User: The target is a response regulator transcription factor from Actinomycetes, possibly just one domain of it. The binder is a nanobody, and both chains are numbered straight through from the first residue shown.

Target: MARRRTGAASSPLTPREREILVLVAQGRTNARIARQLGIGEATVKTHLLSAFRKLGVSDRTGAVMAALSSGLLPLPE

Starting nanobody: QVQLVESGGGLVQAGGSLRLSCAASGSSISINYLGWYRQAPGKQRELVATIAIYDRTNYADSVKGRFTISRDNAKNTVYLQMNSLKPEDTAVYYCRHYAYESGRLLSYWGQGTQVTVSS

The predicted pose of the binder on its target:
Amino acid sequence: MARRRTGAASSPLTPREREILVLVAQGRTNARIARQLGIGEATVKTHLLSAFRKLGVSDRTGAVMAALSSGLLPLPE
Amino acid sequence: QVQLVESGGGLVQAGGSLRLSCAASGSSISINYLGWYRQAPGKQRELVATIAIYDRTNYADSVKGRFTISRDNAKNTVYLQMNSLKPEDTAVYYCRHYAYESGRLLSYWGQGTQVTVSS
């Protein structure tokens, strides 16, 4: 199968990237995610930017939607 | 805010075809996770087909090879092309959209459109 030129499927998300996206999907700010995970807010941002590139999206909304459709997040009721 | 309107249902003979449409307003569908469900009389609503970002699709086994989900982002509309219809496909068909709004994952349902397949 020919792949598209986007980075949407270039690399799997790391466990940390996935964990952060779950919290984003719950409406948590980067600051709250950082506090909850015991890491710096800049580190959260770096993970999110990496996840955006891997998912082929440009923002939080796109990242949540791509993660949902990939089975990384439960479907809402 | 988000509204979904299904159309294209009706009565059709077995072996025939129908194309369902789901027009969305209040939200762009281009990156959304979208699907068709159906509910036959006396049965639970079941998933039929989904379409995701980059047009990745999935189908229930009972419809694979006969149904095709697609979307037209310019018309903000999702389609279900239903071929080789069987009486067992008789149901109310519902469009469902998943969206992320104001930090929350949400879903929306259409009102449904009746499909009746006569033998």
């Amino acid at each position: 199968m020919a792949r598209r030129r986007t980075g949407a499927a270039s690399s799997p998300l790391t466990p940390r990237e996935r964990e952060i996206l779950v919290l984003v999907a719950q409406g948590r700010t980067n600051a709250r995610i950082a506090r909850q995970l015991g890491i710096g807010e800049a580190t959260v941002k770096t993970h999110l930017l990496s996840a955006f590139r891997k998912l082929g999206v440009s923002d939080r909304t796109g990242a949540v939607m791509a993660a949902l459709s990939s089975g990384l997040l439960p479907l809402p009721e | 805010q988000v509204q979904l309107v299904e159309s294209g249902g009706g009565l059709v003979q077995a072996g025939g075809s129908l194309r369902l449409s789901c027009a969305a307003s209040g939200s762009s569908i281009s990156i959304n996770y979208l699907g068709w469900y159906r509910q036959a009389p006396g049965k639970q609503r079941e998933l039929v087909a989904t379409i995701a970002i980059y047009d990745r699709t999935n189908y229930a086994d009972s419809v694979k090879g006969r149904f095709t989900i697609s979307r037209d982002n310019a018309k903000n509309t999702v389609y279900l092309q239903m071929n080789s219809l069987k009486p067992e496909d008789t149901a109310v068909y519902y469009c469902r959209h998943y969206a992320y709004e104001s930090g929350r994952l949400l879903s929306y349902w259409g009102q449904g459109t009746q499909v009746t397949v006569s033998s």

The structures and every stated effect on binding come from a structure prediction model; none was measured in a laboratory. Take first a design with two changes: Y to R at position 33, in CDR1, and Y to F at position 54, in CDR2. How does it fare?

Model: It ranks far lower than the parent sequence, which stays as it is. In the parent sequence, the binder's Y33 lies against the target's L68, S69 and L75, while Y54 touches A8 and its side chain hydrogen-bonds to the backbone of G56. With both changes in place, the model finds no placement it trusts, so the new contacts can't be read. A likely problem is the charge that R33 brings to a spot lined by two leucines, though the pair can't be separated.

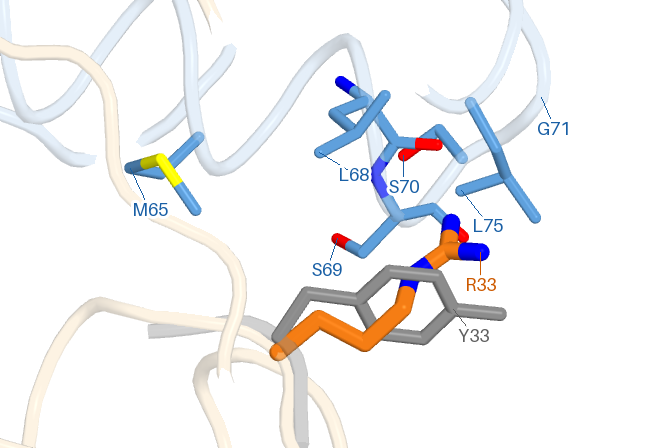
Close-up of Y to R at position 33, laid onto the starting pose, with the old side chain in gray, the new one in orange and target residues M65, L68, S69, S70, G71 and L75 in blue. Each close-up shows one of several predicted models, with close polar atoms joined by dashes; the text counts only contacts that most of the models share.

User: Next, I to L at position 31 in CDR1, together with Y to M at position 98 in CDR3?

Model: This design also ranks far lower, so neither change is kept. I31 rests on the target's T61, and L31 loses that contact. M98 still touches L68, L75 and P76, just as Y98 does. Nearby, I53 shifts from A66 to G62, R96 loses its hydrogen bond to the backbone of E77, and L105 leaves V64. Perhaps a flexible methionine fills the space at 98 less well than an aromatic ring, but the paired change leaves that open.

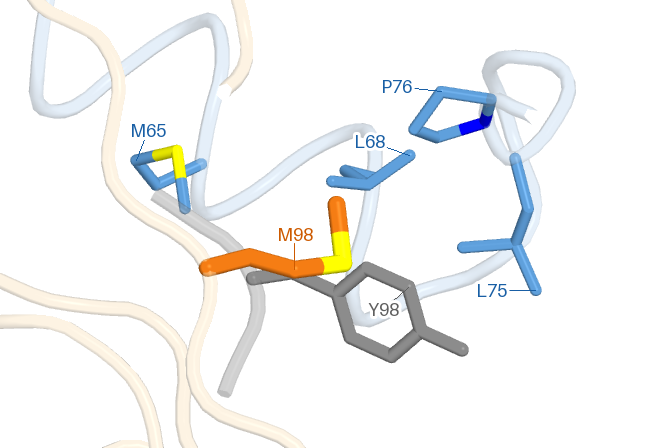
Close-up of Y to M at position 98, with target residues M65, L68, L75 and P76.

User: What about Y to I at position 33 with Y to M at position 100, which is in CDR3?

Model: That design ranks higher, and both changes carry forward into the parent sequence. I33 still covers L68 and L75 and swaps S69 for M65. Y100 had packed against V24, A25, T61, V64 and M65, with a side-chain hydrogen bond to the backbone of V24. M100 gives up that bond but keeps T61, V64 and M65. In CDR2, A52 and I53 now meet S69, and R56 meets S70. Two nonpolar side chains probably suit this largely oily surface, although their separate shares are unknown.

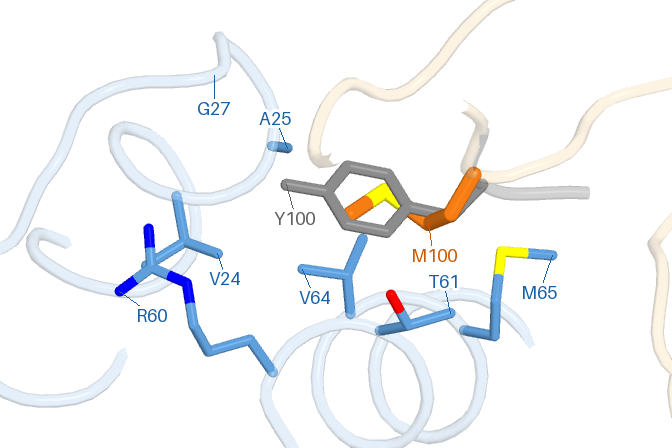
Close-up of Y to M at position 100, with target residues V24, A25, G27, R60, T61, V64 and M65.

User: From there, M to L at position 100 and L to F at position 105, both in CDR3?

Model: Far lower again, and the parent sequence keeps M100 and L105. M100 sits on T61, V64 and M65. L105 packs on A25, L68 and P76, and its backbone hydrogen-bonds with that of A25. The new design has no reliable predicted placement, so the fate of those contacts is unknown. All four side chains are nonpolar, so lost oiliness can't be the reason; a poorer fit is possible, and either change could cause it.

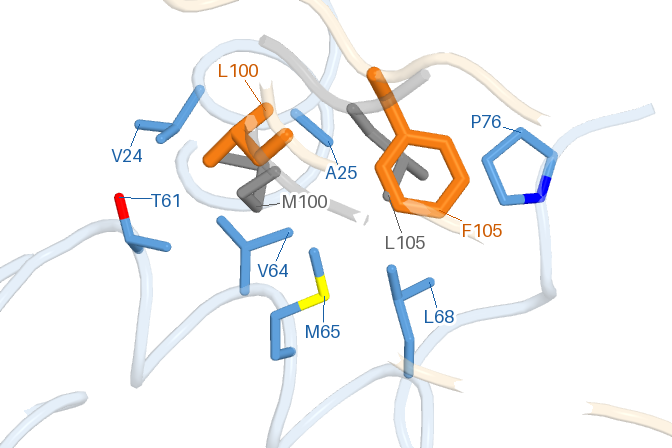
Close-up of M to L at position 100 and L to F at position 105, with target residues V24, A25, T61, V64, M65, L68 and P76.

User: Now a single change, G to I at position 103 in CDR3.

Model: The design ranks far lower, and G103 stays. In the parent sequence G103 makes only light contact with V24 and G27 of the target. I103 actually packs on G27, so the direct contact grows while the ranking falls. The contacts don't explain that; the added bulk may be hard to fit here.

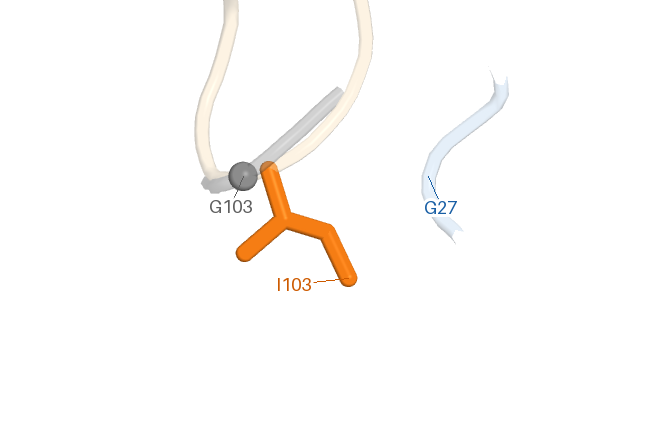
Close-up of G to I at position 103, with target residue G27.

User: How about I to R at position 53 in CDR2, combined with L to F at position 105?

Model: It falls far below the parent sequence, and both positions revert. I53 touches S69, whereas R53 has no lasting hold on the target. F105 keeps the backbone hydrogen bond with A25 and reaches more of the surface, adding V64, M65 and L75 to A25, L68 and P76. Y98 loses P76, and I33 picks up S69. The charged, longer side chain at 53 may be the costly part, but this design can't prove it. It does show that extra contact at 105 doesn't guarantee a better predicted result.

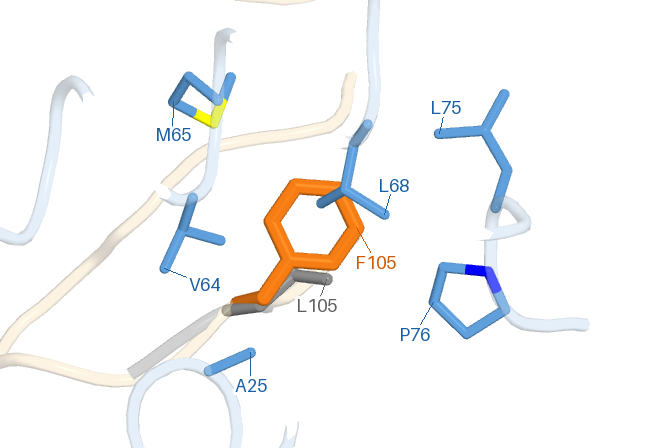
Close-up of L to F at position 105, with target residues A25, V64, M65, L68, L75 and P76.

User: Then R to Y at position 56 in CDR2 and Y to I at position 98 in CDR3?

Model: The ranking drops a long way, and the parent sequence is unchanged. R56 packs on S70, while Y56 turns up against R3 of the target instead. At 98, tyrosine covers L75 and P76, but isoleucine keeps only P76. I53 also loses S69, and R104 loses Q26 and G27, though L105 gains V64. One plausible cost is the missing aromatic ring at 98, with the change at 56 as another suspect.

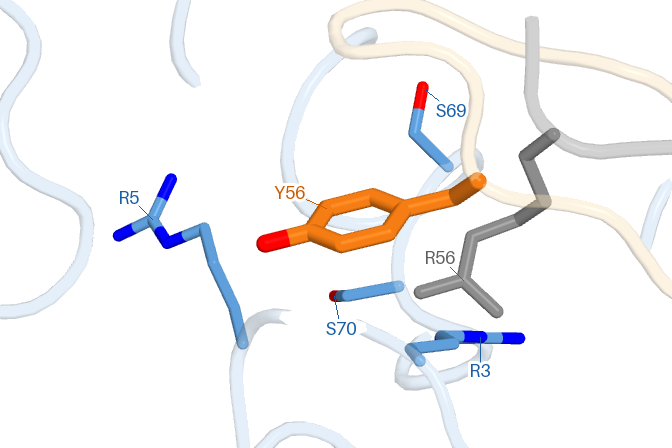
Close-up of R to Y at position 56, with target residues R3, R5, S69 and S70.

User: In CDR1, N to P at position 32 and I to S at position 33?

Model: Another design that ranks far lower; N32 and I33 remain. P32 packs on M65, which N32 only grazes. I33, however, covers M65, L68 and L75, and S33 is left with slight contact to S69. Y98 gains L68 and L105 gains V64, but R56 loses S70. The small, polar serine probably gives up too much oily contact, though the proline beside it may matter as well.

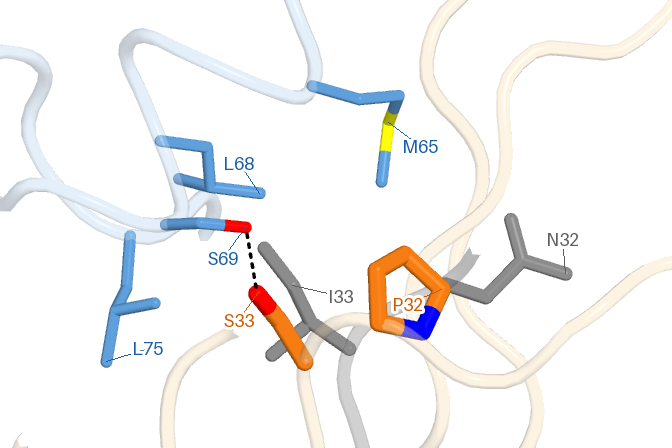
Close-up of N to P at position 32 and I to S at position 33, with target residues M65, L68, S69 and L75.

User: Only position 105 this time: L to Q.

Model: Here the design ranks far lower, and with nothing else altered, the loss belongs to this change. L105 packs on A25, L68 and P76, besides its backbone hydrogen bond with A25. With Q105 the model can't commit to a placement, so no new contacts are available. The likely reason is polarity: glutamine is a poor match for a mostly nonpolar patch.

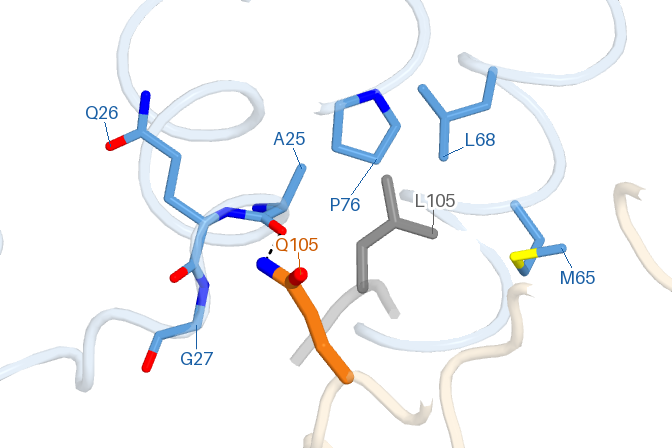
Close-up of L to Q at position 105, with target residues A25, Q26, G27, M65, L68 and P76.

User: And R to M at position 96, in CDR3, also on its own?

Model: It ranks far lower, so R96 is kept. R96 touches P76 and E77 only lightly in this parent sequence, and M96 loses even that. Around it, I33 trades L75 for S69, A52 and I53 both let go of S69, L47 reaches L75, and the side chain of Y98 hydrogen-bonds to the backbone of P76. Methionine can't offer arginine's charge or its hydrogen-bonding groups, which probably matters at this spot.

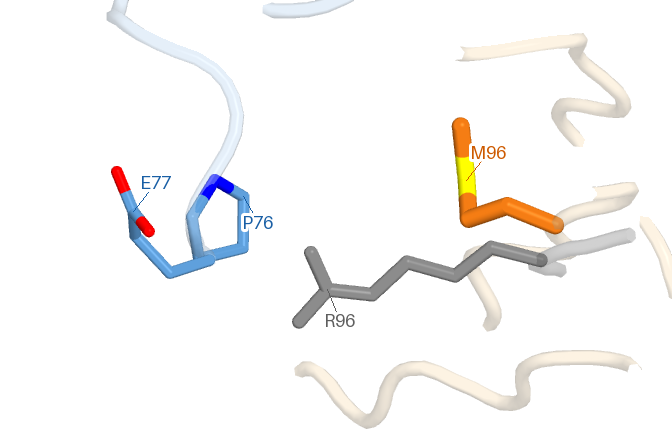
Close-up of R to M at position 96, with target residues P76 and E77.

User: What happens with I to F at position 53 and G to L at position 103?

Model: The design ranks lower, though not by the large margin seen in the others that fell, and the parent sequence stands. F53 moves from S69 to M65. L103 adds only a light touch on T61 to those G103 already has on V24 and G27. I33 gains S69, but R56 loses S70 and R104 loses Q26 and G27. Added size at one or both positions may disturb the neighbors; the two can't be told apart.

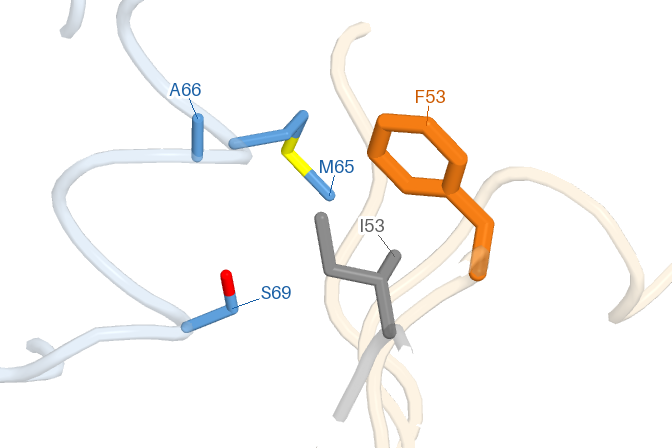
Close-up of I to F at position 53, with target residues M65, A66 and S69.

User: A to P at position 52 in CDR2, with R to L at position 96 in CDR3?

Model: Far lower, and neither change stays. A52 packs on S69, and R96 lightly meets P76 and E77. The altered design yields no dependable pose to compare. Losing arginine's charge at 96 is one candidate cause, and the proline at 52 can't be cleared.

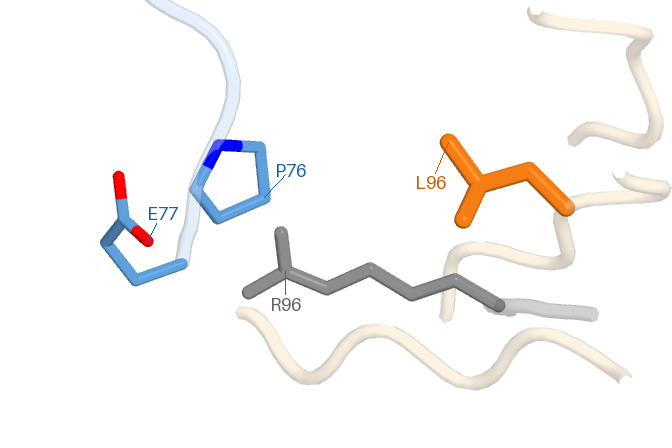
Close-up of R to L at position 96, with target residues P76 and E77.

User: Staying in CDR3, R to Y at position 96 and R to S at position 104?

Model: The parent sequence holds, because this design ranks far lower. R104 lies against Q26 and G27, a short distance from where R96 touches P76 and E77. No trustworthy placement comes back for the double change. Both replacements remove a positive charge and a long, flexible side chain, which may be the trouble, but the blame can't be divided.

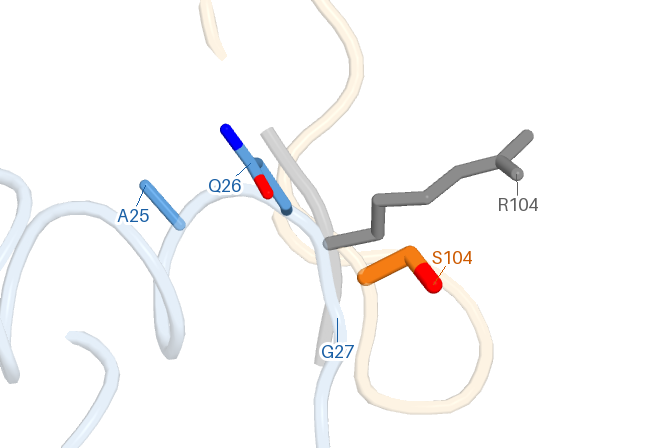
Close-up of R to S at position 104, with target residues A25, Q26 and G27.

User: N to T at position 58 in CDR2, along with Y to F at position 98 in CDR3?

Model: This one ranks higher, and the parent sequence now carries T58 and F98. Neither N58 nor T58 has a lasting contact with the target. F98 keeps the two neighbors Y98 had, L75 and P76, and I33 gains S69. Phenylalanine keeps the aromatic ring and drops the polar hydroxyl, which may suit this oily spot, yet the change at 58 could also contribute.

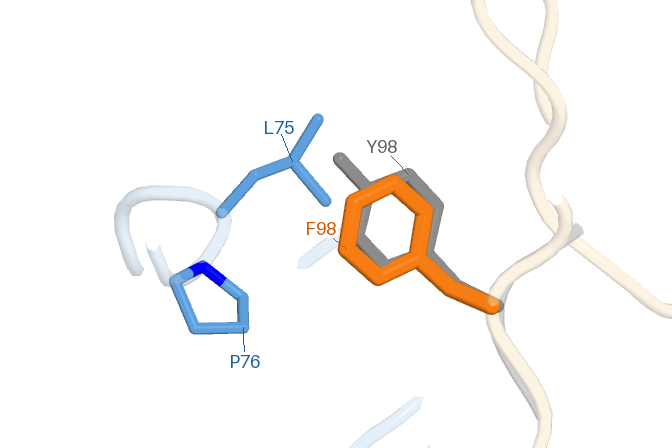
Close-up of Y to F at position 98, with target residues L75 and P76.

User: With those in place, R to L at position 96 and R to Q at position 104?

Model: Ranked against the new parent sequence, the design is far lower, and both arginines stay. The side chain of R96 now hydrogen-bonds to the backbone of P76 and E77, and R104 packs on Q26 and G27. The model offers no firm pose for the replacements. Leucine's side chain can't form the hydrogen bonds seen at 96, a probable loss, while the part played by Q104 is unresolved.

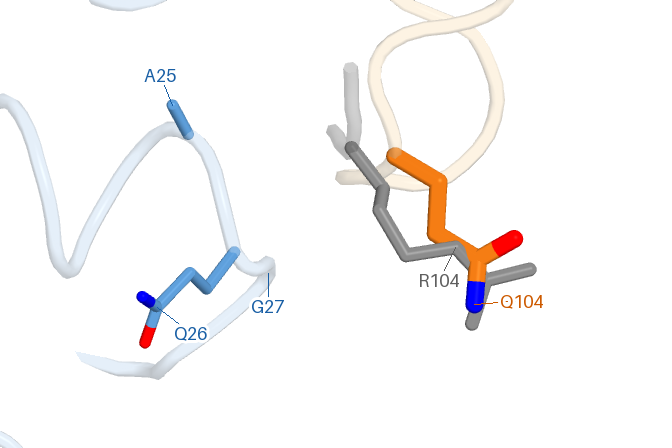
Close-up of R to Q at position 104, with target residues A25, Q26 and G27.

User: F to H at position 98 and L to I at position 105?

Model: Neither is adopted, as the design ranks far lower. F98 covers L75 and P76; L105 covers A25, L68 and P76 and holds its backbone bond with A25. What replaces those contacts is unclear, since the predicted placement isn't reliable. Histidine is more polar than phenylalanine and so probably less at home beside L75 and P76, but isoleucine at 105 may share the blame.

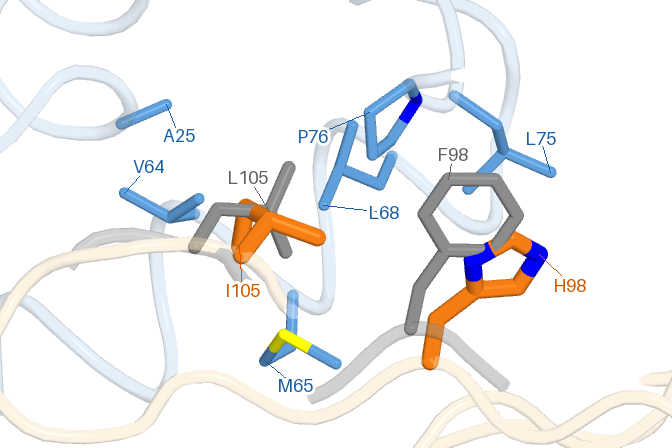
Close-up of F to H at position 98 and L to I at position 105, with target residues A25, V64, M65, L68, L75 and P76.

User: I to H at position 53, again with L to F at position 105?

Model: Once more the ranking is far lower, and I53 and L105 are retained. I53 packs on S69, and L105 has the contacts just described. The model can't place this version with confidence. Swapping a nonpolar side chain for polar histidine at 53 may hurt, but F105 is present too, so its own effect remains unisolated.

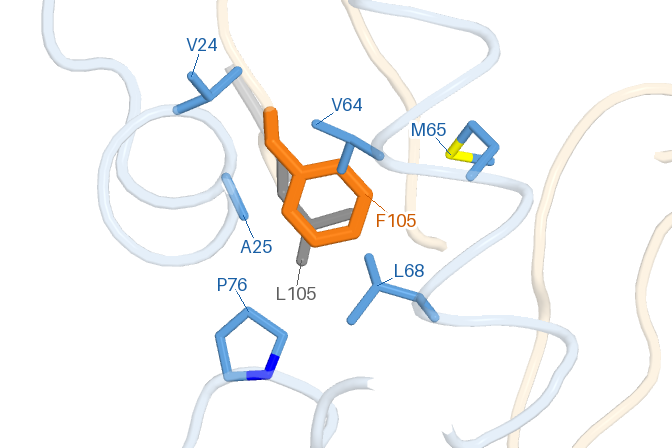
Close-up of L to F at position 105, with target residues V24, A25, V64, M65, L68 and P76.

User: A to Y at position 99 in CDR3, by itself?

Model: The single change sends the design far lower, so A99 stays. Both A99 and Y99 only skim M65. Elsewhere, the side chain of Y37 gains a hydrogen bond to the backbone of P76, and T50 gains L75. Those contacts don't account for the drop; tyrosine's much greater size may be awkward at this position.

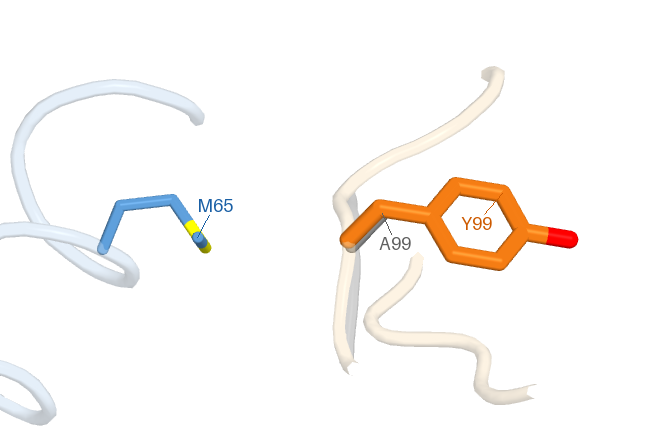
Close-up of A to Y at position 99, with target residue M65.

User: And I to G at position 31 in CDR1, also alone?

Model: It ranks higher, and G31 joins the parent sequence. I31 had only a faint contact with M65, and G31 has much the same. The one listed difference nearby is a loss: I33 no longer packs on S69. The contacts therefore don't explain the gain, though they suggest that a large side chain isn't needed at 31.

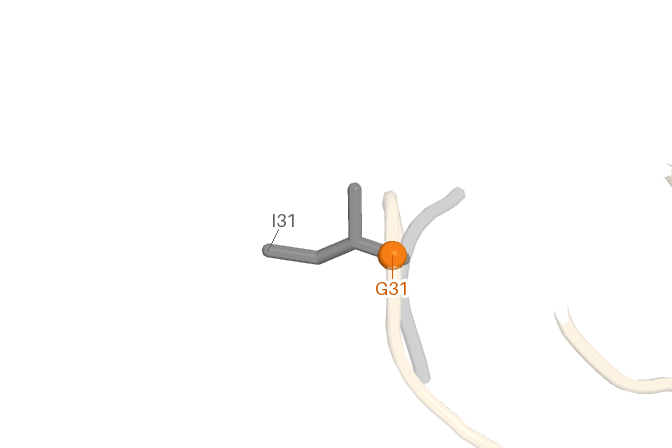
Close-up of I to G at position 31, where no target residue is close enough to be drawn.

User: Which sequence comes out on top overall?

Model: The one that now stands as the parent sequence, with G31, I33, T58, F98 and M100. It ranks far higher than the starting nanobody, and its predicted interface is confident.

Best-ranked nanobody: QVQLVESGGGLVQAGGSLRLSCAASGSSISGNILGWYRQAPGKQRELVATIAIYDRTTYADSVKGRFTISRDNAKNTVYLQMNSLKPEDTAVYYCRHFAMESGRLLSYWGQGTQVTVSS

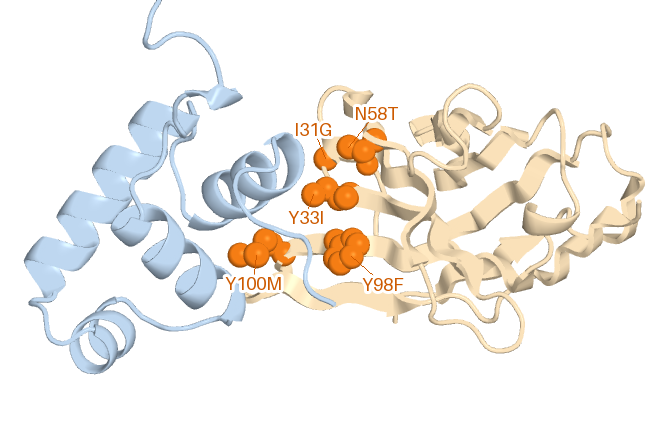
The whole final complex, with the target in pale blue, the binder in pale orange and the side chains that differ from the start as orange spheres.

User: So what does this target want from a binder?

Model: The predictions favor a nonpolar core from CDR1 and CDR3, framed by two arginines. At 33, isoleucine covers M65, L68 and L75; designs with arginine or serine there fall far, though always with a second change. At 98, an aromatic, nonpolar side chain against L75 and P76 looks best, since methionine, isoleucine and histidine all appear in designs that drop. At 100, methionine serves T61, V64 and M65, and leucine is doubtful.

Keep leucine at 105, where it meets A25, L68 and P76. Glutamine fails there alone, while phenylalanine and isoleucine fail only in company. Keep R96 for its hydrogen bonds to the backbone of P76 and E77: methionine fails alone, and leucine and tyrosine fail in pairs. R104, beside G27, is also worth keeping, on weaker evidence, because its replacements always came with a change at 96.

In CDR2, small A52 and nonpolar I53 suit S69, though every change tried at either came with another. Avoid bulk at 99 and 103, where tyrosine and isoleucine respectively each fail alone. Position 31 tolerates glycine and even ranks higher with it, for reasons the contacts don't show. Finally, don't judge a change by contact alone: several designs gain contacts and still rank lower.